# Substitutions in a minibinder against a Phytohabitans nitroreductase

The target is a nitroreductase from Phytohabitans, and its sequence here may cover only one domain of the protein.

Target sequence: MASGDGSGRHTALVDRLVLTALRTPVLNAVLDHGLCQLRYRGRRTGRPVALPVQYARHGADVVVYVGAAAGKSWWRNFATPYPVEVEVRGERYTGIGRLVRAGTPDRARISDIYRGQHPRARFVDTDPFVHIALRPERGRQA

The site centres on strands that expose target L35, Q37 and the stretch from P48 to Q54. Around them lie a helix and loop bearing V30, L31 and H33, a patch formed by K72, S73 and W74, and the positively charged R39, R47 and R120.

The binder has 75 residues, with two helices and an acidic tail.

Starting design: DEEEEAAEELSNAWMSLIEAFFEIAQATIEQILSLLEALGASEEEQEEIIEEALDGFDEILEKMYNLAEKSADDD

A model of the two together, with the target as the first chain:
């Protein structure tokens, strides 16, 4: 009979718990938005390229989803494995980027890495990911 | 060289804009939660409104990244 009071009356206590959780883990998640800069030389032109991307990371794996890829060209540079520099929060890492298209065995693992950091992300089969395998000596470049 | 510096400067400008937007989004979410608490909104009502706000911010961020990525195309 009074069960409605319990569910409807947790506003003050729940608000403090929710606010605390949002301030701690949500602020960390929101502050760790996953913004980095990719740098490389265009394979066709030899020209230097720098662009910001939203990324996710697990260990030495950096993953970028290329949304609306048909209207973009930069990702084609990674059609075969290709050197790329990743800068995040002022730290520079080197790595090898490659495309991960629909239908490859690796795509489910790569998409899981991205969704783990960006749980609201939605993927289209015709859009690739770029997977960057970071080199183990990244700290020496600072 | 001049070309490399120009590419980095443009990318840095986009990064600054995206970071500023992200900071605004964080502040907006915090204010919405504070106001909803003061108004006595239920947990379910708070979650629903925040989800809608996050959807809107995600949409704008996606457009910002798309524009930045297109500006870096070398075609």
């Amino acid at each position: 009979m009074a069960s409605g009071d319990g569910s409807g009356r947790h506003t003050a206590l729940v608000d403090r718990l929710v606010l605390t959780a949002l301030r701690t883990p949500v602020l960390n998640a929101v502050l760790d938005h996953g913004l980095c800069q990719l740098r490389y030389r265009g394979r066709r032109t030899g020209r230097p390229v720098a662009l910001p991307v939203q990324y996710a990371r697990h260990g030495a794996d950096v993953v970028v989803y290329v949304g609306a890829a048909a209207g973009k060209s930069w990702w084609r540079n990674f059609a075969t494995p290709y050197p790329v520099e990743v800068e995040v929060r002022g730290e520079r890492y080197t790595g090898i980027g490659r495309l991960v298209r629909a239908g490859t065995p690796d795509r489910a693992r790569i998409s899981d890495i991205y969704r783990g950091q960006h749980p609201r992300a939605r993927f289209v089969d015709t859009d690739p990911f770029v997977h960057i395998a970071l080199r183990p000596e990244r700290g020496r470049q600072a | 060289d001049e070309e490399e510096e120009a590419a980095e400067e443009l990318s840095n400008a986009w990064m600054s804009l995206i970071e500023a937007f992200f900071e605004i989004a964080q502040a907006t979410i915090e204010q919405i939660l504070s106001l909803l608490e003061a108004l006595g909104a239920s947990e379910e009502e708070q979650e629903e409104i925040i989800e809608e706000a996050l959807d809107g911010f995600d949409e704008i961020l996606e457009k910002m990244y798309n524009l930045a990525e297109k500006s870096a195309d070398d075609d």

All structures and binding outcomes described here come from a predictive model, not from measurement. Each mutant is built on and compared with the baseline, the best design up to that point. Substitutions always refer to the binder.

## The edges of the site

The helix 1 mutant A7->K, E37->I ranks lower than the starting design. Binder A7 only grazes target P48 and A50, while the longer lysine brings a positive charge close to target R47. Repulsion is a plausible cause, although E37->I, which has no stable contact before or after, may contribute. Neither substitution is kept.

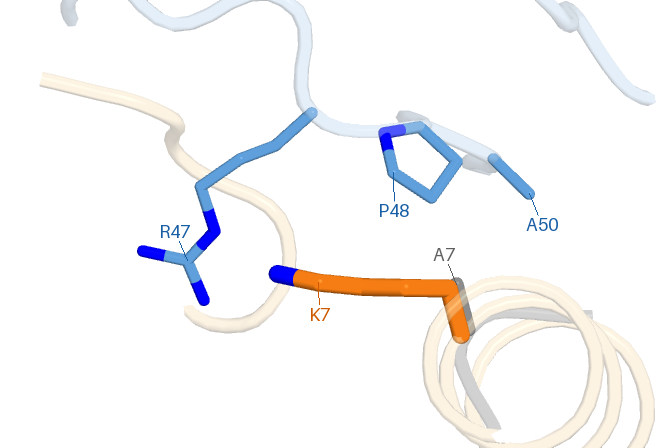
A7->K beside target R47, P48 and A50, with the old side chain in gray, the new one in orange and target residues in blue. In every panel, a dashed line is a polar contact in that particular model; the text goes by what most predictions agree on, which may be fewer bonds.

Q26->E in helix 1 and E52->I in helix 2 leave predicted affinity about the same. Glutamine and glutamate are similar in shape, and both rest against target V30, while binder position 52 forms no lasting contact. The starting design remains the baseline.

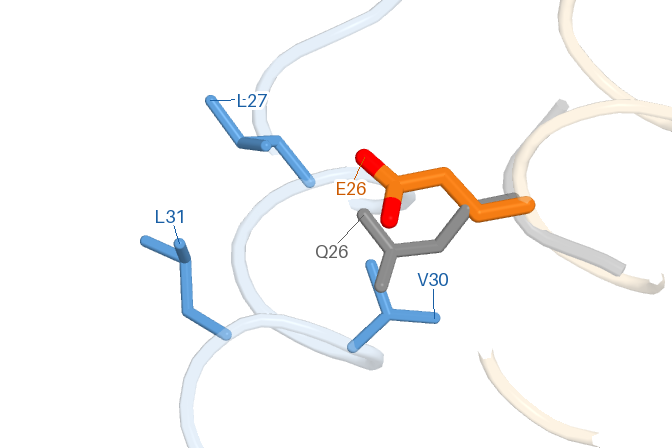
Q26->E with target L27, V30 and L31.

## The region around target K72 and W74

Predicted affinity falls sharply with E19->R and E69->M, and the pair is discarded. In the baseline, binder E19 on helix 1 lies against target L35. Binder E69, near the end of helix 2, nestles among target L51, K72 and W74, forming a salt bridge to the lysine and a hydrogen bond to the tryptophan. Methionine is a poor replacement for these polar interactions, but the mutant cannot be placed reliably on the target, and the charge reversal at position 19 may also matter.

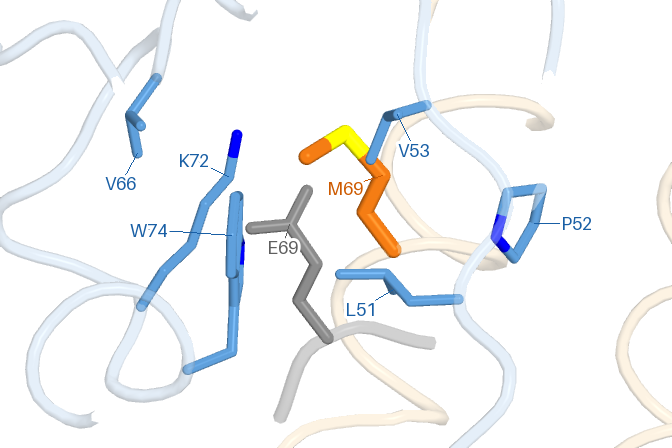
E69->M with target L51, P52, K72 and W74.

The mutant A7->E, D58->I, D75->F ranks far lower and is dropped. Binder E7 gains a salt bridge to target R47. In the tail, where D75 made little contact, F75 lies against target R44, S73, R76 and N77 and forms backbone hydrogen bonds with R44 and T45. On helix 2, however, I58 can only touch target R120, where D58 formed a salt bridge. The binder shifts, taking its L54 off target R120 and its Y65 and A68 off target P52. The peripheral gains seem not to make up for these losses, though no single substitution can be blamed.

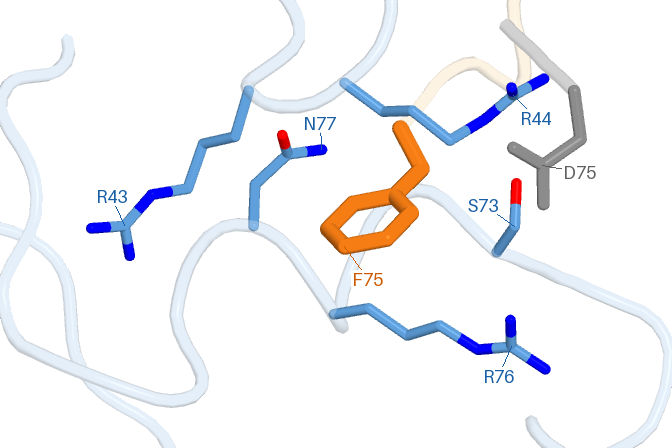
D75->F with target R44, S73, R76 and N77, the old binder overlaid on the new pose.

Together, E4->D, L54->M and E69->T are predicted to impair binding severely, so the baseline stands. Originally, binder E4 touches target P48 and binder L54 touches target R120. The mutant has no dependable placement, which leaves its contacts unknown. Threonine is short and branched, and may fail to reach target K72 and W74 as glutamate does.

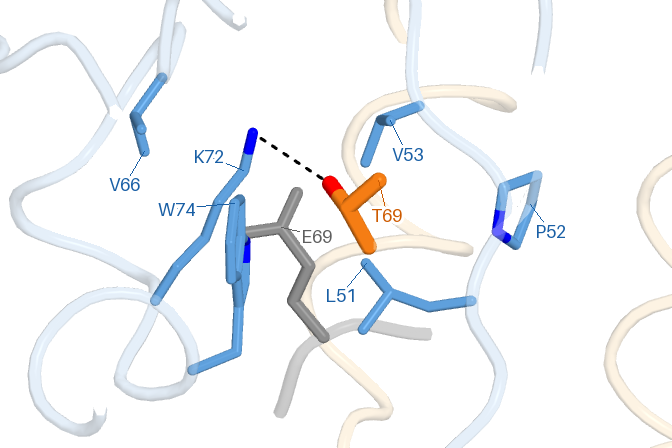
E69->T with target L51, P52, K72 and W74.

With E4->Y, D55->E and E69->R, predicted affinity again falls steeply, and none is retained. The residues replaced contact target P48, R120 and the K72 patch, respectively, and the new binding position is too uncertain to interpret. D55->E preserves the charge that pairs with R120, whereas E69->R would put a positive charge beside K72. All three mutants that lack a reliable placement alter binder E69, which suggests that it is an anchor, although each has other substitutions too.

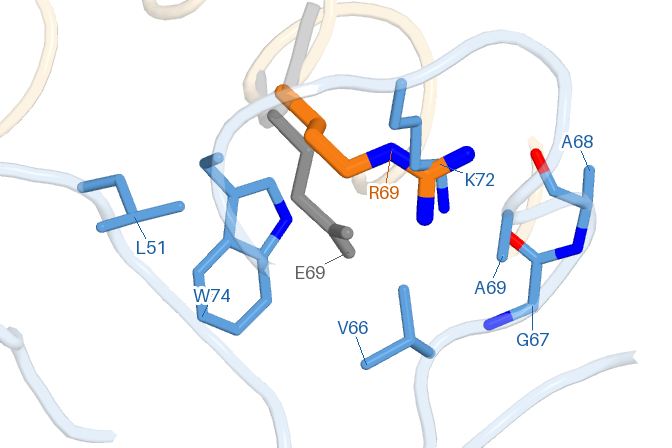
E69->R with target L51, K72 and W74, the mutant overlaid on the baseline pose.

## The central strands and target H33

The mutant E8->L, E51->D, Y65->F ranks higher and becomes the baseline. On helix 1, L8 gives up the salt bridge of E8 to target R39 but still lies against that arginine, whose long stem can accommodate a nonpolar neighbour. On helix 2, D51 forms a salt bridge with target R120, which E51 hardly reached, despite coming near the like charge of target D15.

Binder F65 loses the tyrosine's hydrogen bond to target H33 and keeps the ring contacts with target L35, P52, V53 and Q54, a largely nonpolar surface suited to phenylalanine. Binder Q26 also gains a hydrogen bond to target N28. The contribution of each substitution cannot be separated.

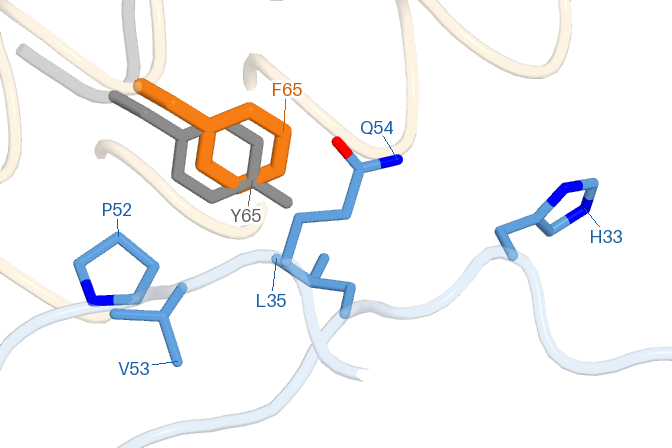
Y65->F with target H33, L35, P52, V53 and Q54.

A25->E and E69->Q are predicted to improve binding, and both are carried forward. Binder A25 on helix 1 has no stable contact, whereas the longer E25 reaches target L31 and hydrogen-bonds to target H33. Binder Q69 retains the contacts with target L51, K72 and W74, including the hydrogen bond to W74. It exchanges the K72 salt bridge for a hydrogen bond and adds another to the backbone of target P52.

Glutamine has the reach of glutamate, but its amide can also donate a hydrogen bond to a backbone carbonyl. This may explain why it fits a position where methionine, threonine and arginine accompany steep declines. Elsewhere, binder I18 gains contact with target P52 and binder E19 and F22 with target L35, while a few contacts disappear, including the bond to target N28.

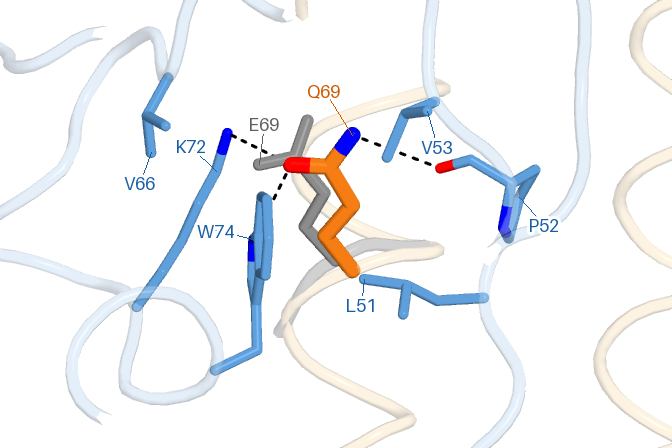
E69->Q with target L51, P52, K72 and W74.

## The end of helix 2 and the middle of helix 1

The helix 2 pair E47->A and K70->R ranks level with the baseline and is not adopted. Position 47 has no lasting contact as either residue. At position 70, lysine and arginine carry the same charge and both merely brush target G71 and K72.

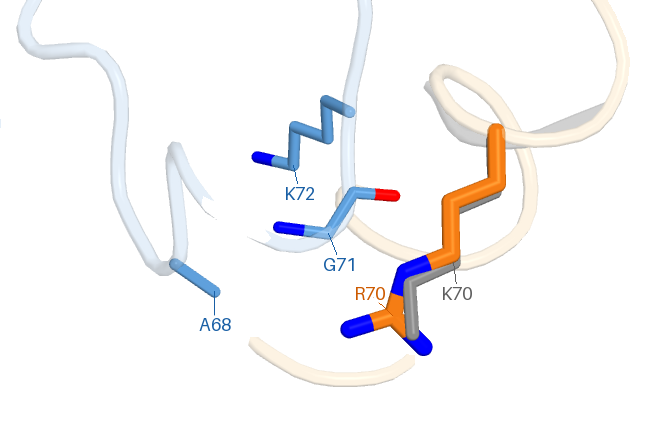
K70->R with target A68, G71 and K72.

Predicted affinity holds steady with F22->M, N66->D and K70->R, leaving the baseline in place. Binder M22 keeps the phenylalanine's contact with target H33 but loses that with L35. Binder D66 replaces the asparagine's hydrogen bond to target K72 with a salt bridge, and binder R70 settles against target G71. Small gains and losses may cancel, or each may matter little.

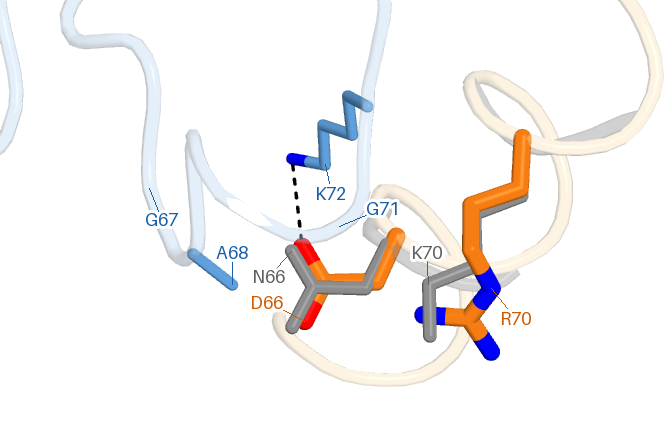
N66->D and K70->R with target G67, A68, G71 and K72.

The mutant E25->V, E37->N, Q69->E ranks lower and is set aside. Valine, short and nonpolar, loses both the contact with target L31 and the hydrogen bond to target H33. Binder E69 recovers its salt bridge to target K72 but gives up the bond to the P52 backbone, and position 37 stays off the interface. The result supports the value of E25 and Q69 as a pair, without showing which matters more.

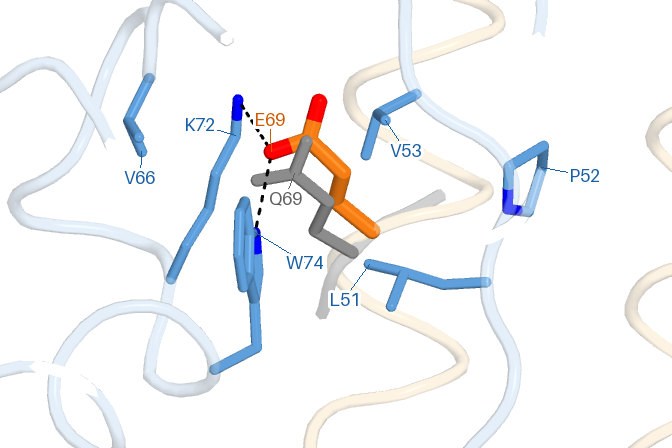
Q69->E with target L51, P52, K72 and W74.

## The surfaces at target L35 and R120

M15->Q, E30->D and L54->K cause a large fall in predicted affinity and are not kept. Binder M15 on helix 1 spans target L35, C36, Q37 and P52, all of which the polar glutamine only skims. On helix 2, K54 nearly loses the leucine's contact with target R120, as might be expected of two positive charges. Position 30 has no stable contact either way. Binder E25, Q26 and I29 also come away from the target helix bearing L27 and L31. Loss of central nonpolar packing and repulsion at R120 are both plausible causes.

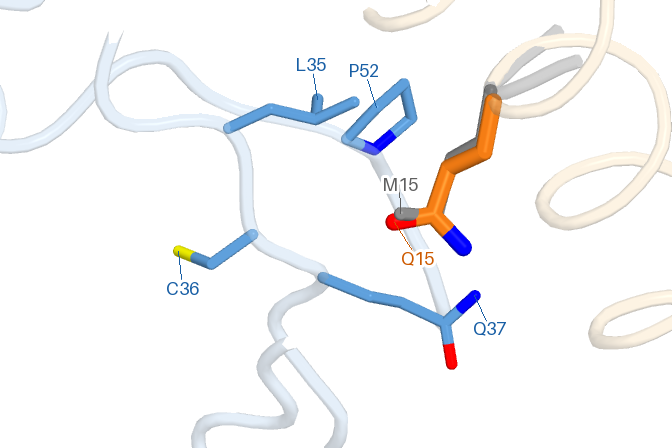
M15->Q with target L35, C36, Q37 and P52.

The combination E4->I, L54->D, L61->H is predicted to impair binding, and the baseline is unchanged. Binder positions 4 and 54 still touch target P48 and R120, respectively. On helix 2, however, H61 loses the leucine's contact with target H33. Binder E25 also separates from target L31 and H33, and binder F22 from target L35. This pattern suggests that L61 supports the packing around H33, although the other substitutions may share in the effect.

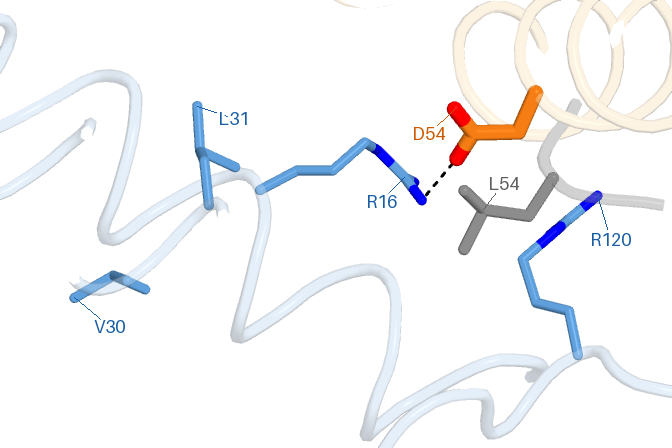
L54->D with target R16, V30, L31 and R120.

## Polar contacts at target Q37, Q54 and K72

E62->Q and N66->D, both on helix 2, make no clear difference to the ranking and are not carried forward. Binder Q62 forms a hydrogen bond to target Q54 where E62 had no stable partner, and D66 again turns the hydrogen bond with target K72 into a salt bridge. Such polar interactions may add little because they replace interactions with water.

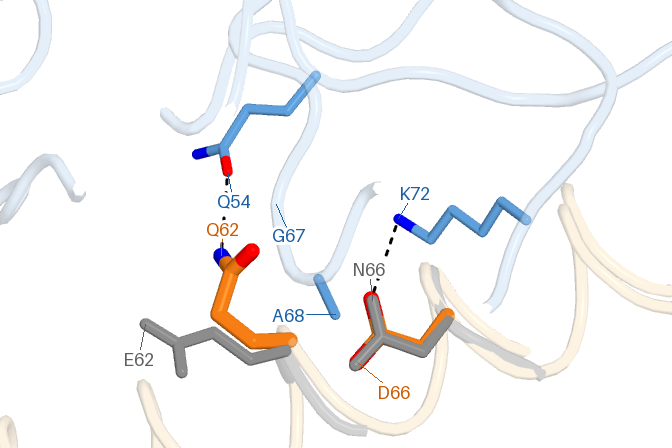
N66->D and E62->Q with target Q54, G67, A68 and K72.

The helix 1 mutant E4->Q, S11->R, S34->E ranks far lower and is discarded. Position 4 still touches target P48, and position 34 remains without a lasting contact. The small binder S11 sits against target A50 and hydrogen-bonds to target Q37, whereas R11 keeps only the A50 contact. Binder E3, L8 and Q69 also lose contact with target P48, R39 and W74, respectively. A likely reading is that the bulky arginine prevents the binder from seating closely on the strands.

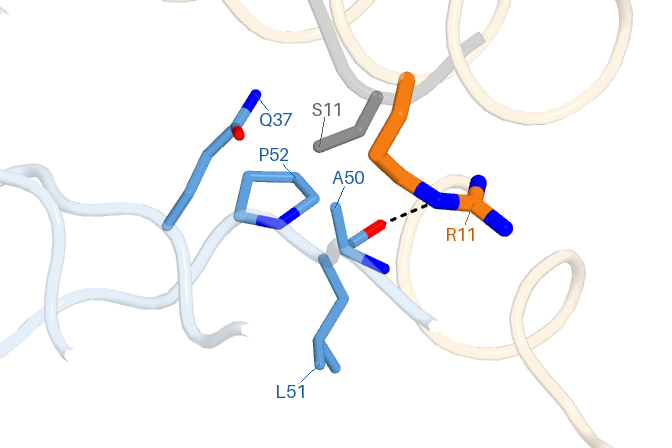
S11->R with target Q37, A50, L51 and P52.

Predicted affinity is essentially unchanged by E47->A and N66->D, so neither is adopted. Binder A47 here touches target V14, whereas E47 had no stable contact, and D66 forms its salt bridge with target K72. All three mutants containing N66->D rank about level with the baseline, suggesting that asparagine and aspartate serve similarly there.

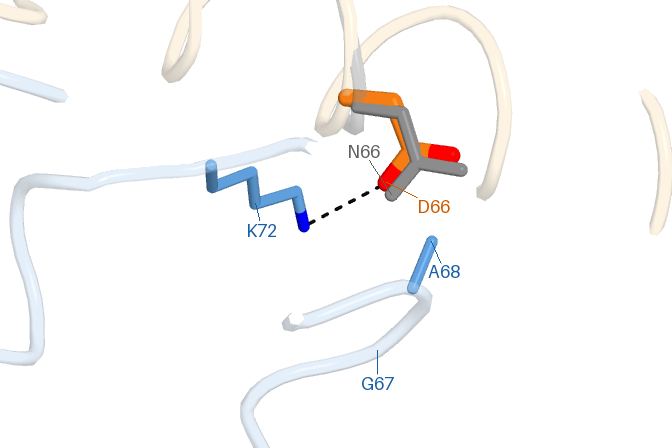
N66->D with target G67, A68 and K72.

## The interface as a whole

The best design carries E8->L, A25->E, E51->D, Y65->F and E69->Q. It ranks far higher than the starting design, and its interface is predicted with confidence.

Final design: DEEEEAALELSNAWMSLIEAFFEIEQATIEQILSLLEALGASEEEQEEIIDEALDGFDEILEKMFNLAQKSADDD

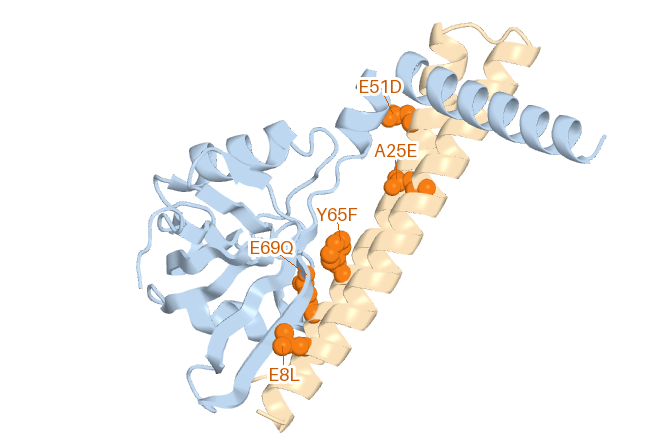
The final complex, with the target in pale blue, the binder in pale orange and side chains that differ from the start as orange spheres.

The predictions favor a nonpolar centre, with binder M15, I18, F65 and A68 covering the surface around target L35 and P52, and binder F22 and L61 against target H33. Around it they favor a small hydrogen-bonding residue at position 11 for target Q37, a glutamate at 25 that reaches target L31 and H33, and a glutamine at 69 that bonds to target K72, W74 and the P52 backbone. Acidic residues at binder 51, 55 and 58, with a leucine at 54, suit target R120, while binder E3 and L8 meet target R47 and R39. Positions 26, 47, 62, 66 and 70 appear to tolerate the substitutions tried.

Because every mutant combines substitutions, these preferences are inferences. On that footing, the predictions argue against positive charges near target R47, K72 or R120, bulk at binder position 11, polar residues at 15 or 61, and a short or nonpolar side chain at 69. They also disfavor gaining contacts at the tail at the expense of those that hold helix 2 against target P52 and R120.